The target is a 2Fe-2S ferredoxin from Gammaproteobacteria.

Target sequence: MPKITVLPHPLLCPEGAQFETHPGANLLACLLQQGIAIEHACEFQGACGTCHVYLRKGYDSVTLPASAEEEVLDHVWGLETDSRLSCNVQVGQQDLTIEIPRYSRNQ

Starting binder: GSEIDEYIEYLRENEPKYFSDEMLREARKFLKEARRKGYSIEEAKKTLREIVEKYPLSPHHRLPALQYLKIFYMKLLNQ

Structure prediction before any mutation:
Amino acid sequence: MPKITVLPHPLLCPEGAQFETHPGANLLACLLQQGIAIEHACEFQGACGTCHVYLRKGYDSVTLPASAEEEVLDHVWGLETDSRLSCNVQVGQQDLTIEIPRYSRNQ
Amino acid sequence: GSEIDEYIEYLRENEPKYFSDEMLREARKFLKEARRKGYSIEEAKKTLREIVEKYPLSPHHRLPALQYLKIFYMKLLNQ
Repeated sequence: MPKITVLPHPLLCPEGAQFETHPGANLLACLLQQGIAIEHACEFQGACGTCHVYLRKGYDSVTLPASAEEEVLDHVWGLETDSRLSCNVQVGQQDLTIEIPRYSRNQ
Repeated sequence: GSEIDEYIEYLRENEPKYFSDEMLREARKFLKEARRKGYSIEEAKKTLREIVEKYPLSPHHRLPALQYLKIFYMKLLNQ
């Protein structure tokens, strides 16, 4: 079963988290079930960017980003090359390491 | 300028899974043109996407390749 590691985040999960899940699981849903209250203003529609995360490990194992996600990512703060919208991510067969952005505005 | 040449060389040396030599030559040429003509990121990103999509890549590598080029151009615009 794939293991999800969430790096420490001072507000949302100060000591980080680690849990197992199933292939096909929605990443945002997994995070919420663990009590990691990441923003999700568009309720899994992939339209708003508030569920932005970095896929530090396992990037190639998850669902491919569609062009609609690329457009939303252009407007997130803290965009990096491994940025994804967690609501658009289905967990694959490999373990993931996730970092939640430290600053959501005005870095 | 020389910062475009330096970044293209960095990508060639450090990110060969995302960038072929031919893609980098085309990206270098376009980035210099875009800077000279003052293209906004919105104007430049269409062509950057076309450049990345023109060359063979694993599907998982296309977005990262595009992001390397877009993020760099955004940094150039903020100088």

All structures and outcomes here are computed rather than measured, so each verdict on binding is a prediction drawn from a modelled interface.

What happens when the binder takes the replacements R49M and H60Q together? In helix 3, R49 forms salt bridges with target E70 and E71. In helix 4, H60 hydrogen-bonds to the backbone of target D60 and V62 and rests against target D60 and L64.

Prediction: The modelled interface deteriorates sharply, and the variant cannot be placed reliably on the target. Methionine removes a charge, and glutamine may not reproduce histidine's hydrogen-bonding geometry, but this step cannot separate the effects. The starting binder remains the parent sequence, on which new replacements are made.

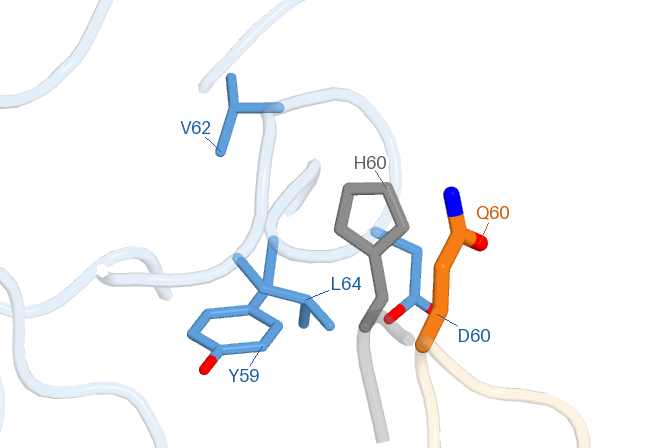
Binder H60Q, with the old side chain in gray, the new one in orange, and target Y59, D60, V62 and L64 in blue. Only one of the repeated predictions is pictured each time, with dashes for its possible hydrogen bonds; some don't hold up in repeat predictions, and the text doesn't count them.

How does the binder fare with S58P and M74R? S58 sits in a loop with no lasting target contact, while M74, in helix 4, just grazes target L79.

Prediction: The modelled interface improves, and both replacements enter the parent sequence. P58 still has no steady partner, and R74 lightly brushes target D74 and L79. Proline may stiffen the loop, and arginine may suit the acidic surface nearby, though neither can be credited alone.

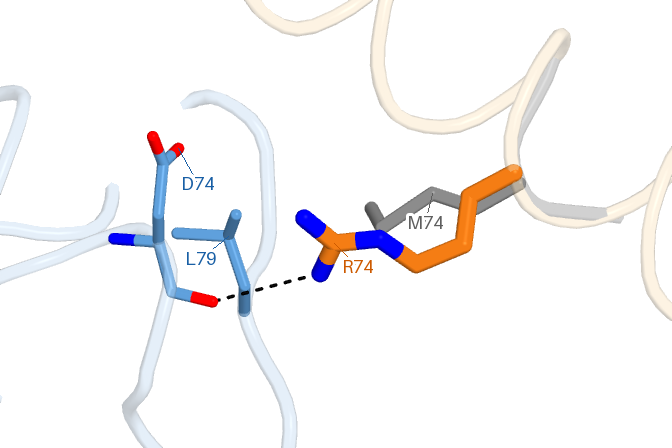
Binder M74R beside target D74 and L79.

Binder I71, in helix 4, lies against target L79 and E80. What does I71F do there?

Prediction: A large deterioration of the modelled interface follows, leaving no dependable bound arrangement. Phenylalanine is also hydrophobic, so the likely trouble is shape: a broad, rigid ring may not fit where branched isoleucine does. I71 stays.

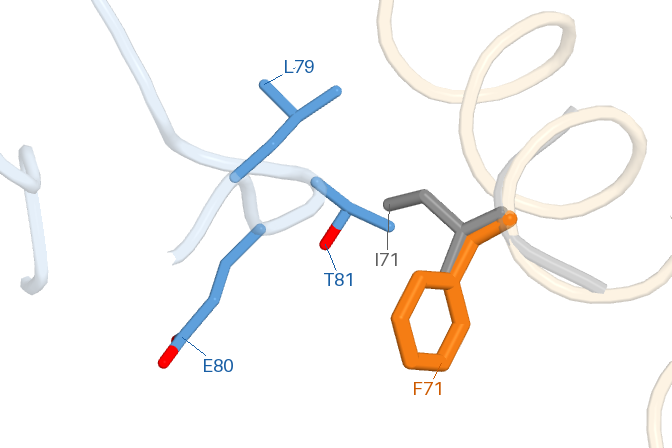
Binder I71F, overlaid on the parent's pose, with target L79, E80 and T81.

What if K45E reverses a charge in the binder's helix 3? K45 makes salt bridges with target E71 and D74.

Prediction: The modelled interface deteriorates severely, and the binder's position becomes uncertain. Glutamate would face acidic side chains, probably turning attraction into repulsion. The parent sequence keeps its lysine.

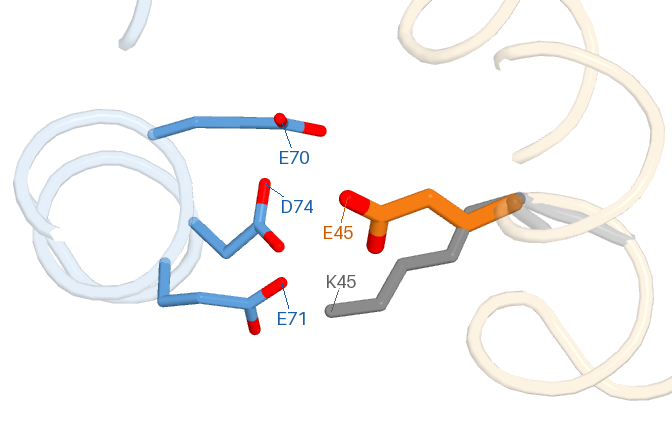
Binder K45E, overlaid on the parent's pose, with target E70, E71 and D74.

What comes of H60N, which puts a small amide where the binder's histidine bonds to the backbone of target D60 and V62?

Prediction: The modelled interface deteriorates greatly, so H60 is retained. Asparagine keeps the bond to target D60 and the contact with target L64, but loses the bond to V62. Elsewhere, binder K17 gains a salt bridge to target D60, while binder H61 loses its hydrogen bond to that residue. The shorter side chain seems unable to span the backbone as histidine does.

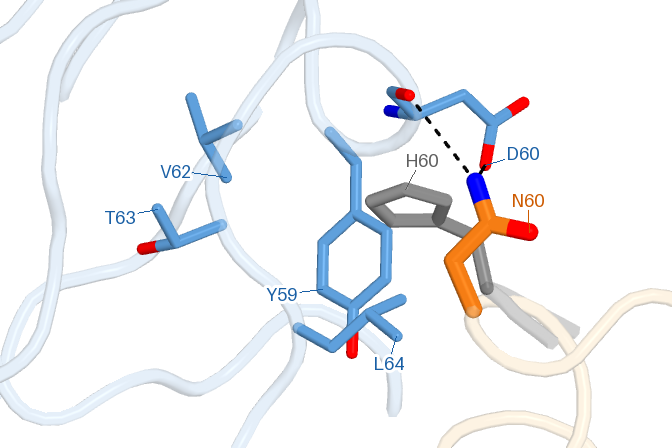
Binder H60N among target Y59, D60, V62, T63 and L64.

In helix 4, binder L66 leans on target E70. Does L66I, which moves the side chain's branch point, make a difference?

Prediction: The modelled interface is essentially unchanged, and the replacement is not adopted. I66 only skims target E70, which gains a salt bridge from binder R62. An aliphatic residue of the same size appears acceptable here, even with a looser contact.

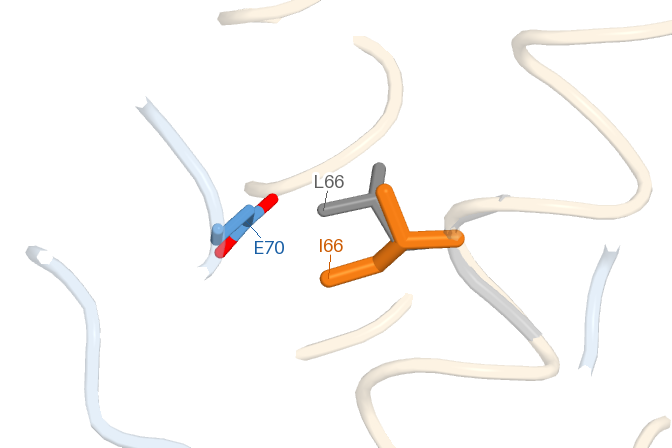
Binder L66I next to target E70.

What is the effect of R49E, which places an acid where the binder's arginine pairs with target E70 and E71?

Prediction: The modelled interface holds about level, and the parent sequence stays as it is. E49 has no stable target contact, and binder L66 and K70 lose their contacts with target E70, but binder R62 forms a salt bridge to it. That substitute pairing may offset the losses. This tolerance also suggests, without proving it, that H60Q was the more damaging half of the first step.

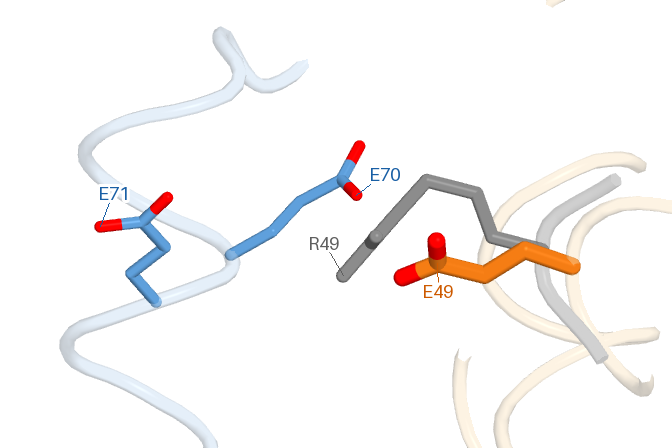
Binder R49E with target E70 and E71.

Binder L63, in helix 4, nestles against target P65 and E70. How does the site respond to L63Y?

Prediction: The modelled interface deteriorates markedly, with no trustworthy placement from which to read new contacts. Tyrosine is plausibly too bulky for the space that leucine fills, and it is dropped.

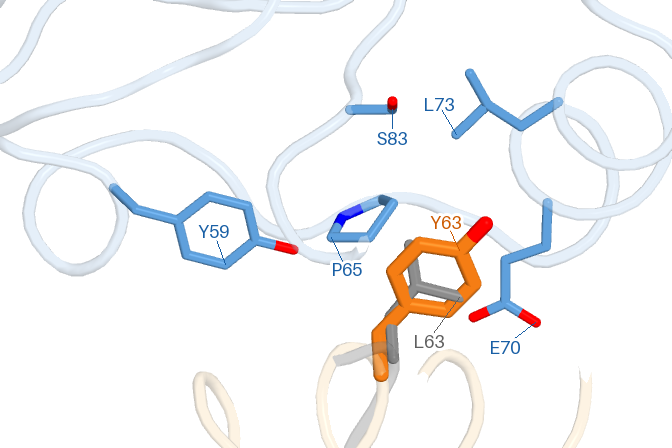
Binder L63Y amid target Y59, P65, E70, L73 and S83.

And what of L63F, which brings a ring without the hydroxyl to the same spot beside target P65 and E70?

Prediction: Here too the modelled interface deteriorates heavily, and L63 remains. F63 keeps leucine's partners and reaches target L73, while binder K17 gains a salt bridge to target D60. However, binder R49, P59 and H61 lose their links to target E71, L64 and D60, respectively. The ring may nudge the binder out of position, which would make bulk the shared problem of both aromatics.

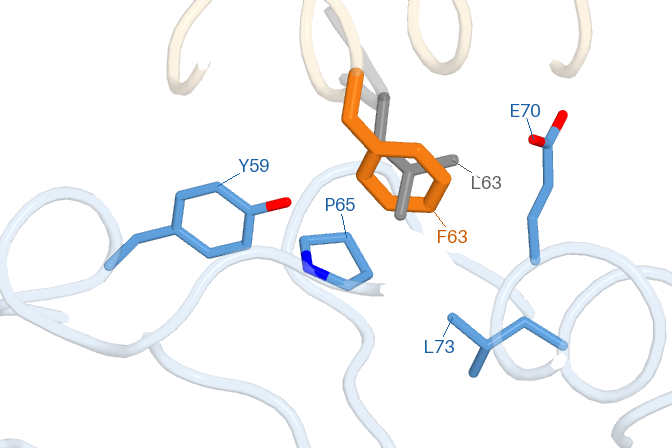
Binder L63F with target Y59, P65, E70 and L73.

Binder Q67, in helix 4, sits against target L79 and T81. What happens when Q67L makes this position nonpolar?

Prediction: This step improves the modelled interface, and L67 joins the parent sequence. Leucine touches the same target residues, so the contacts alone do not explain the gain. A reasonable inference is that it covers target L79 without the cost of drawing a polar amide out of water.

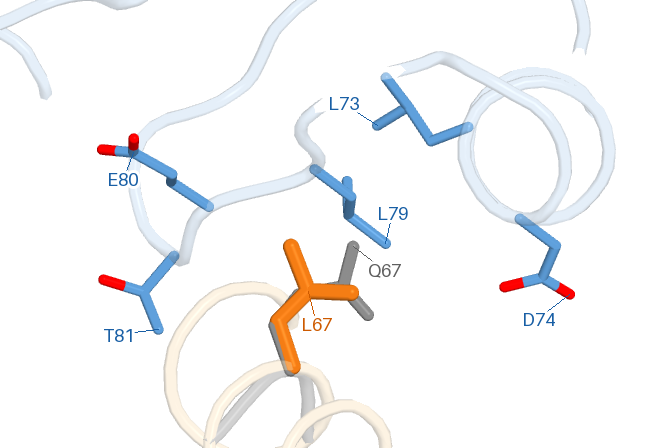
Binder Q67L among target L73, D74, L79, E80 and T81.

What does P59Y do near the start of the binder's helix 4, where proline touches target L64?

Prediction: The modelled interface deteriorates steeply, and no convincing complex emerges. Proline is compact and often suits the first turn of a helix, so tyrosine may disturb the local backbone, crowd the target, or both. P59 is kept.

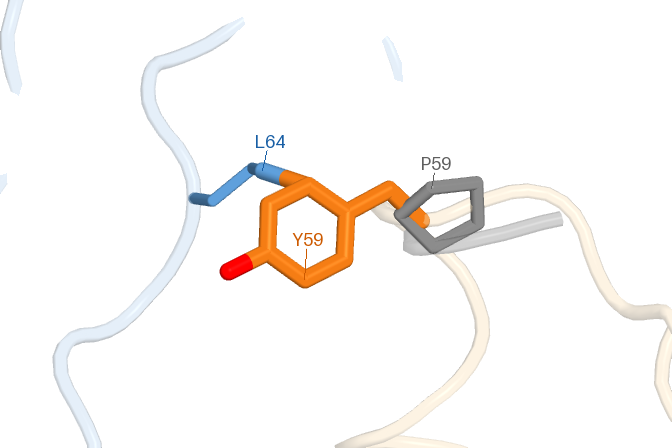
Binder P59Y beside target L64.

How does the binder respond to H60L? Its histidine both touches target D60 and L64 and hydrogen-bonds to the backbone of that target loop.

Prediction: The modelled interface deteriorates by a wide margin, and the replacement is discarded. Leucine still rests on target D60 and L64, and binder K17 again pairs with target D60, but the backbone hydrogen bonds are gone. Together with H60N, this suggests that the site needs polar atoms in a particular geometry as well as a side chain that fills the space.

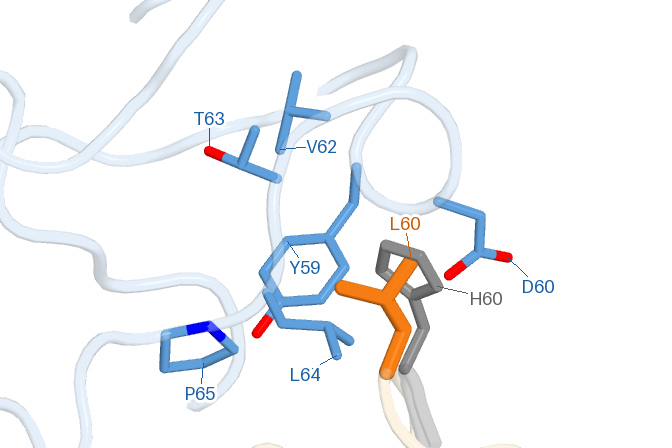
Binder H60L with target Y59, D60, V62, T63, L64 and P65.

What results from combining R49Q and I71V in the binder? R49 pairs with target E70 and E71, and I71 contacts target L79 and E80.

Prediction: With this pair the modelled interface deteriorates badly, and the binding arrangement is unresolved. Neither replacement is carried forward. Since position 49 tolerates even glutamate, suspicion falls on valine, which may be too short to cover target L79, but no step tests I71V alone.

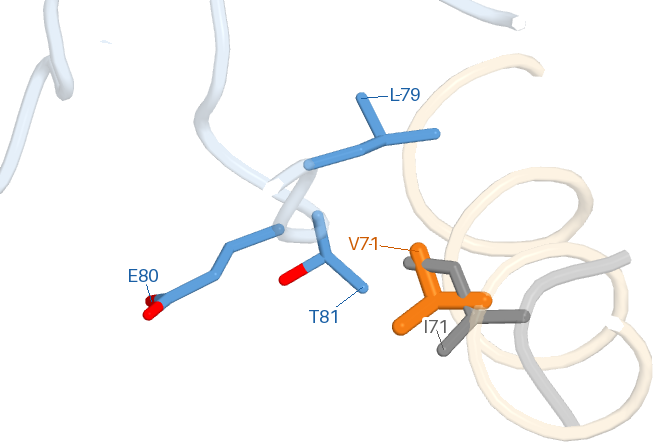
Binder I71V near target L79, E80 and T81.

What if L66Y sets an aromatic ring with a hydroxyl where the binder's leucine meets target E70?

Prediction: The modelled interface deteriorates strongly, so L66 stays. Y66 hydrogen-bonds to target D74, and binder E42 no longer sits close to that like charge, but binder K70 loses its salt bridge to target E70. The ring may fit poorly among its neighbors, at a cost that the new hydrogen bond does not repay.

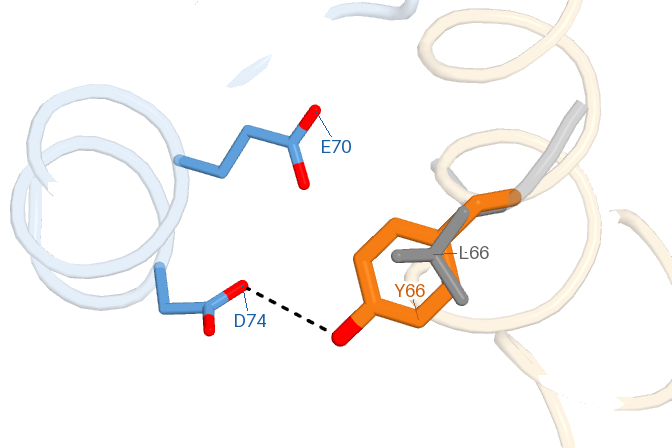
Binder L66Y with target E70 and D74.

How does L66F fare, replacing the same binder leucine beside target E70 with a plain ring?

Prediction: The result is a major deterioration of the modelled interface, and the parent sequence is unaltered. F66 still contacts target E70, but binder K70 again loses its bridge there. That bridge also disappears with R49E at no evident cost, so the contacts do not fully explain the outcome. With isoleucine tolerated and both rings disfavored, size or shape is the likelier cause.

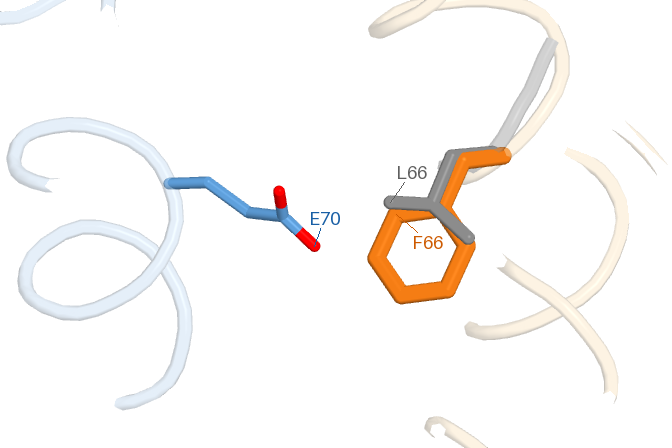
Binder L66F next to target E70.

Binder I41, in helix 3, makes no consistent contact with the target. What does I41F bring?

Prediction: The modelled interface improves, and F41 is adopted. The ring lies against target D74, and binder E42 is no longer near that acid, although binder L66 and K70 lose their contacts with target E70. Phenylalanine probably helps by reaching surface that isoleucine leaves uncovered, and perhaps by easing the repulsion between the acids.

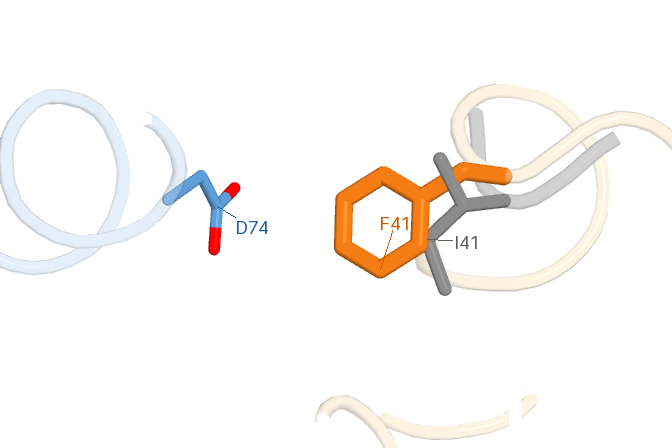
Binder I41F beside target D74.

The best design overall carries I41F, S58P, Q67L and M74R. Its modelled interface is greatly improved over the start and is predicted with confidence.

Final binder: GSEIDEYIEYLRENEPKYFSDEMLREARKFLKEARRKGYSFEEAKKTLREIVEKYPLPPHHRLPALLYLKIFYRKLLNQ

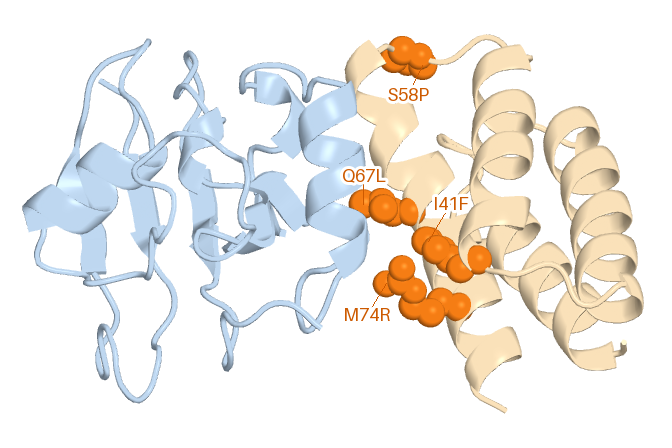
The whole final complex, with the target in pale blue, the binder in pale orange, and side chains that differ from the start as orange spheres.

What, then, does this target want from a binder? The predictions favor positive charge facing the acidic helix that bears target E70, E71 and D74. Binder K45 appears especially important, whereas R49 can be reversed with little change, possibly because R62 compensates. In the final model, target D74 also receives a salt bridge from binder K70, a hydrogen bond to its backbone from binder R74, and the ring of binder F41.

Along the target's loops, the predictions favor a close fit from binder helix 4. That means compact P59 against target L64, H60 bonding to the backbone of target D60 and V62, L63 against target P65, and aliphatic L67 and I71 over target L79. Binder P64 and Y68 touch target Y59 and T81, respectively, but alternatives to them are untested.

The replacements to avoid in the binder are an acid at 45, asparagine or leucine at 60, and the aromatic rings tried at 59, 63, 66 and 71. Glutamine at 60 and valine at 71 are also suspect. The predictions favor added bulk at position 41, where it creates a contact, and side chains of about the existing size where helix 4 already meets the target.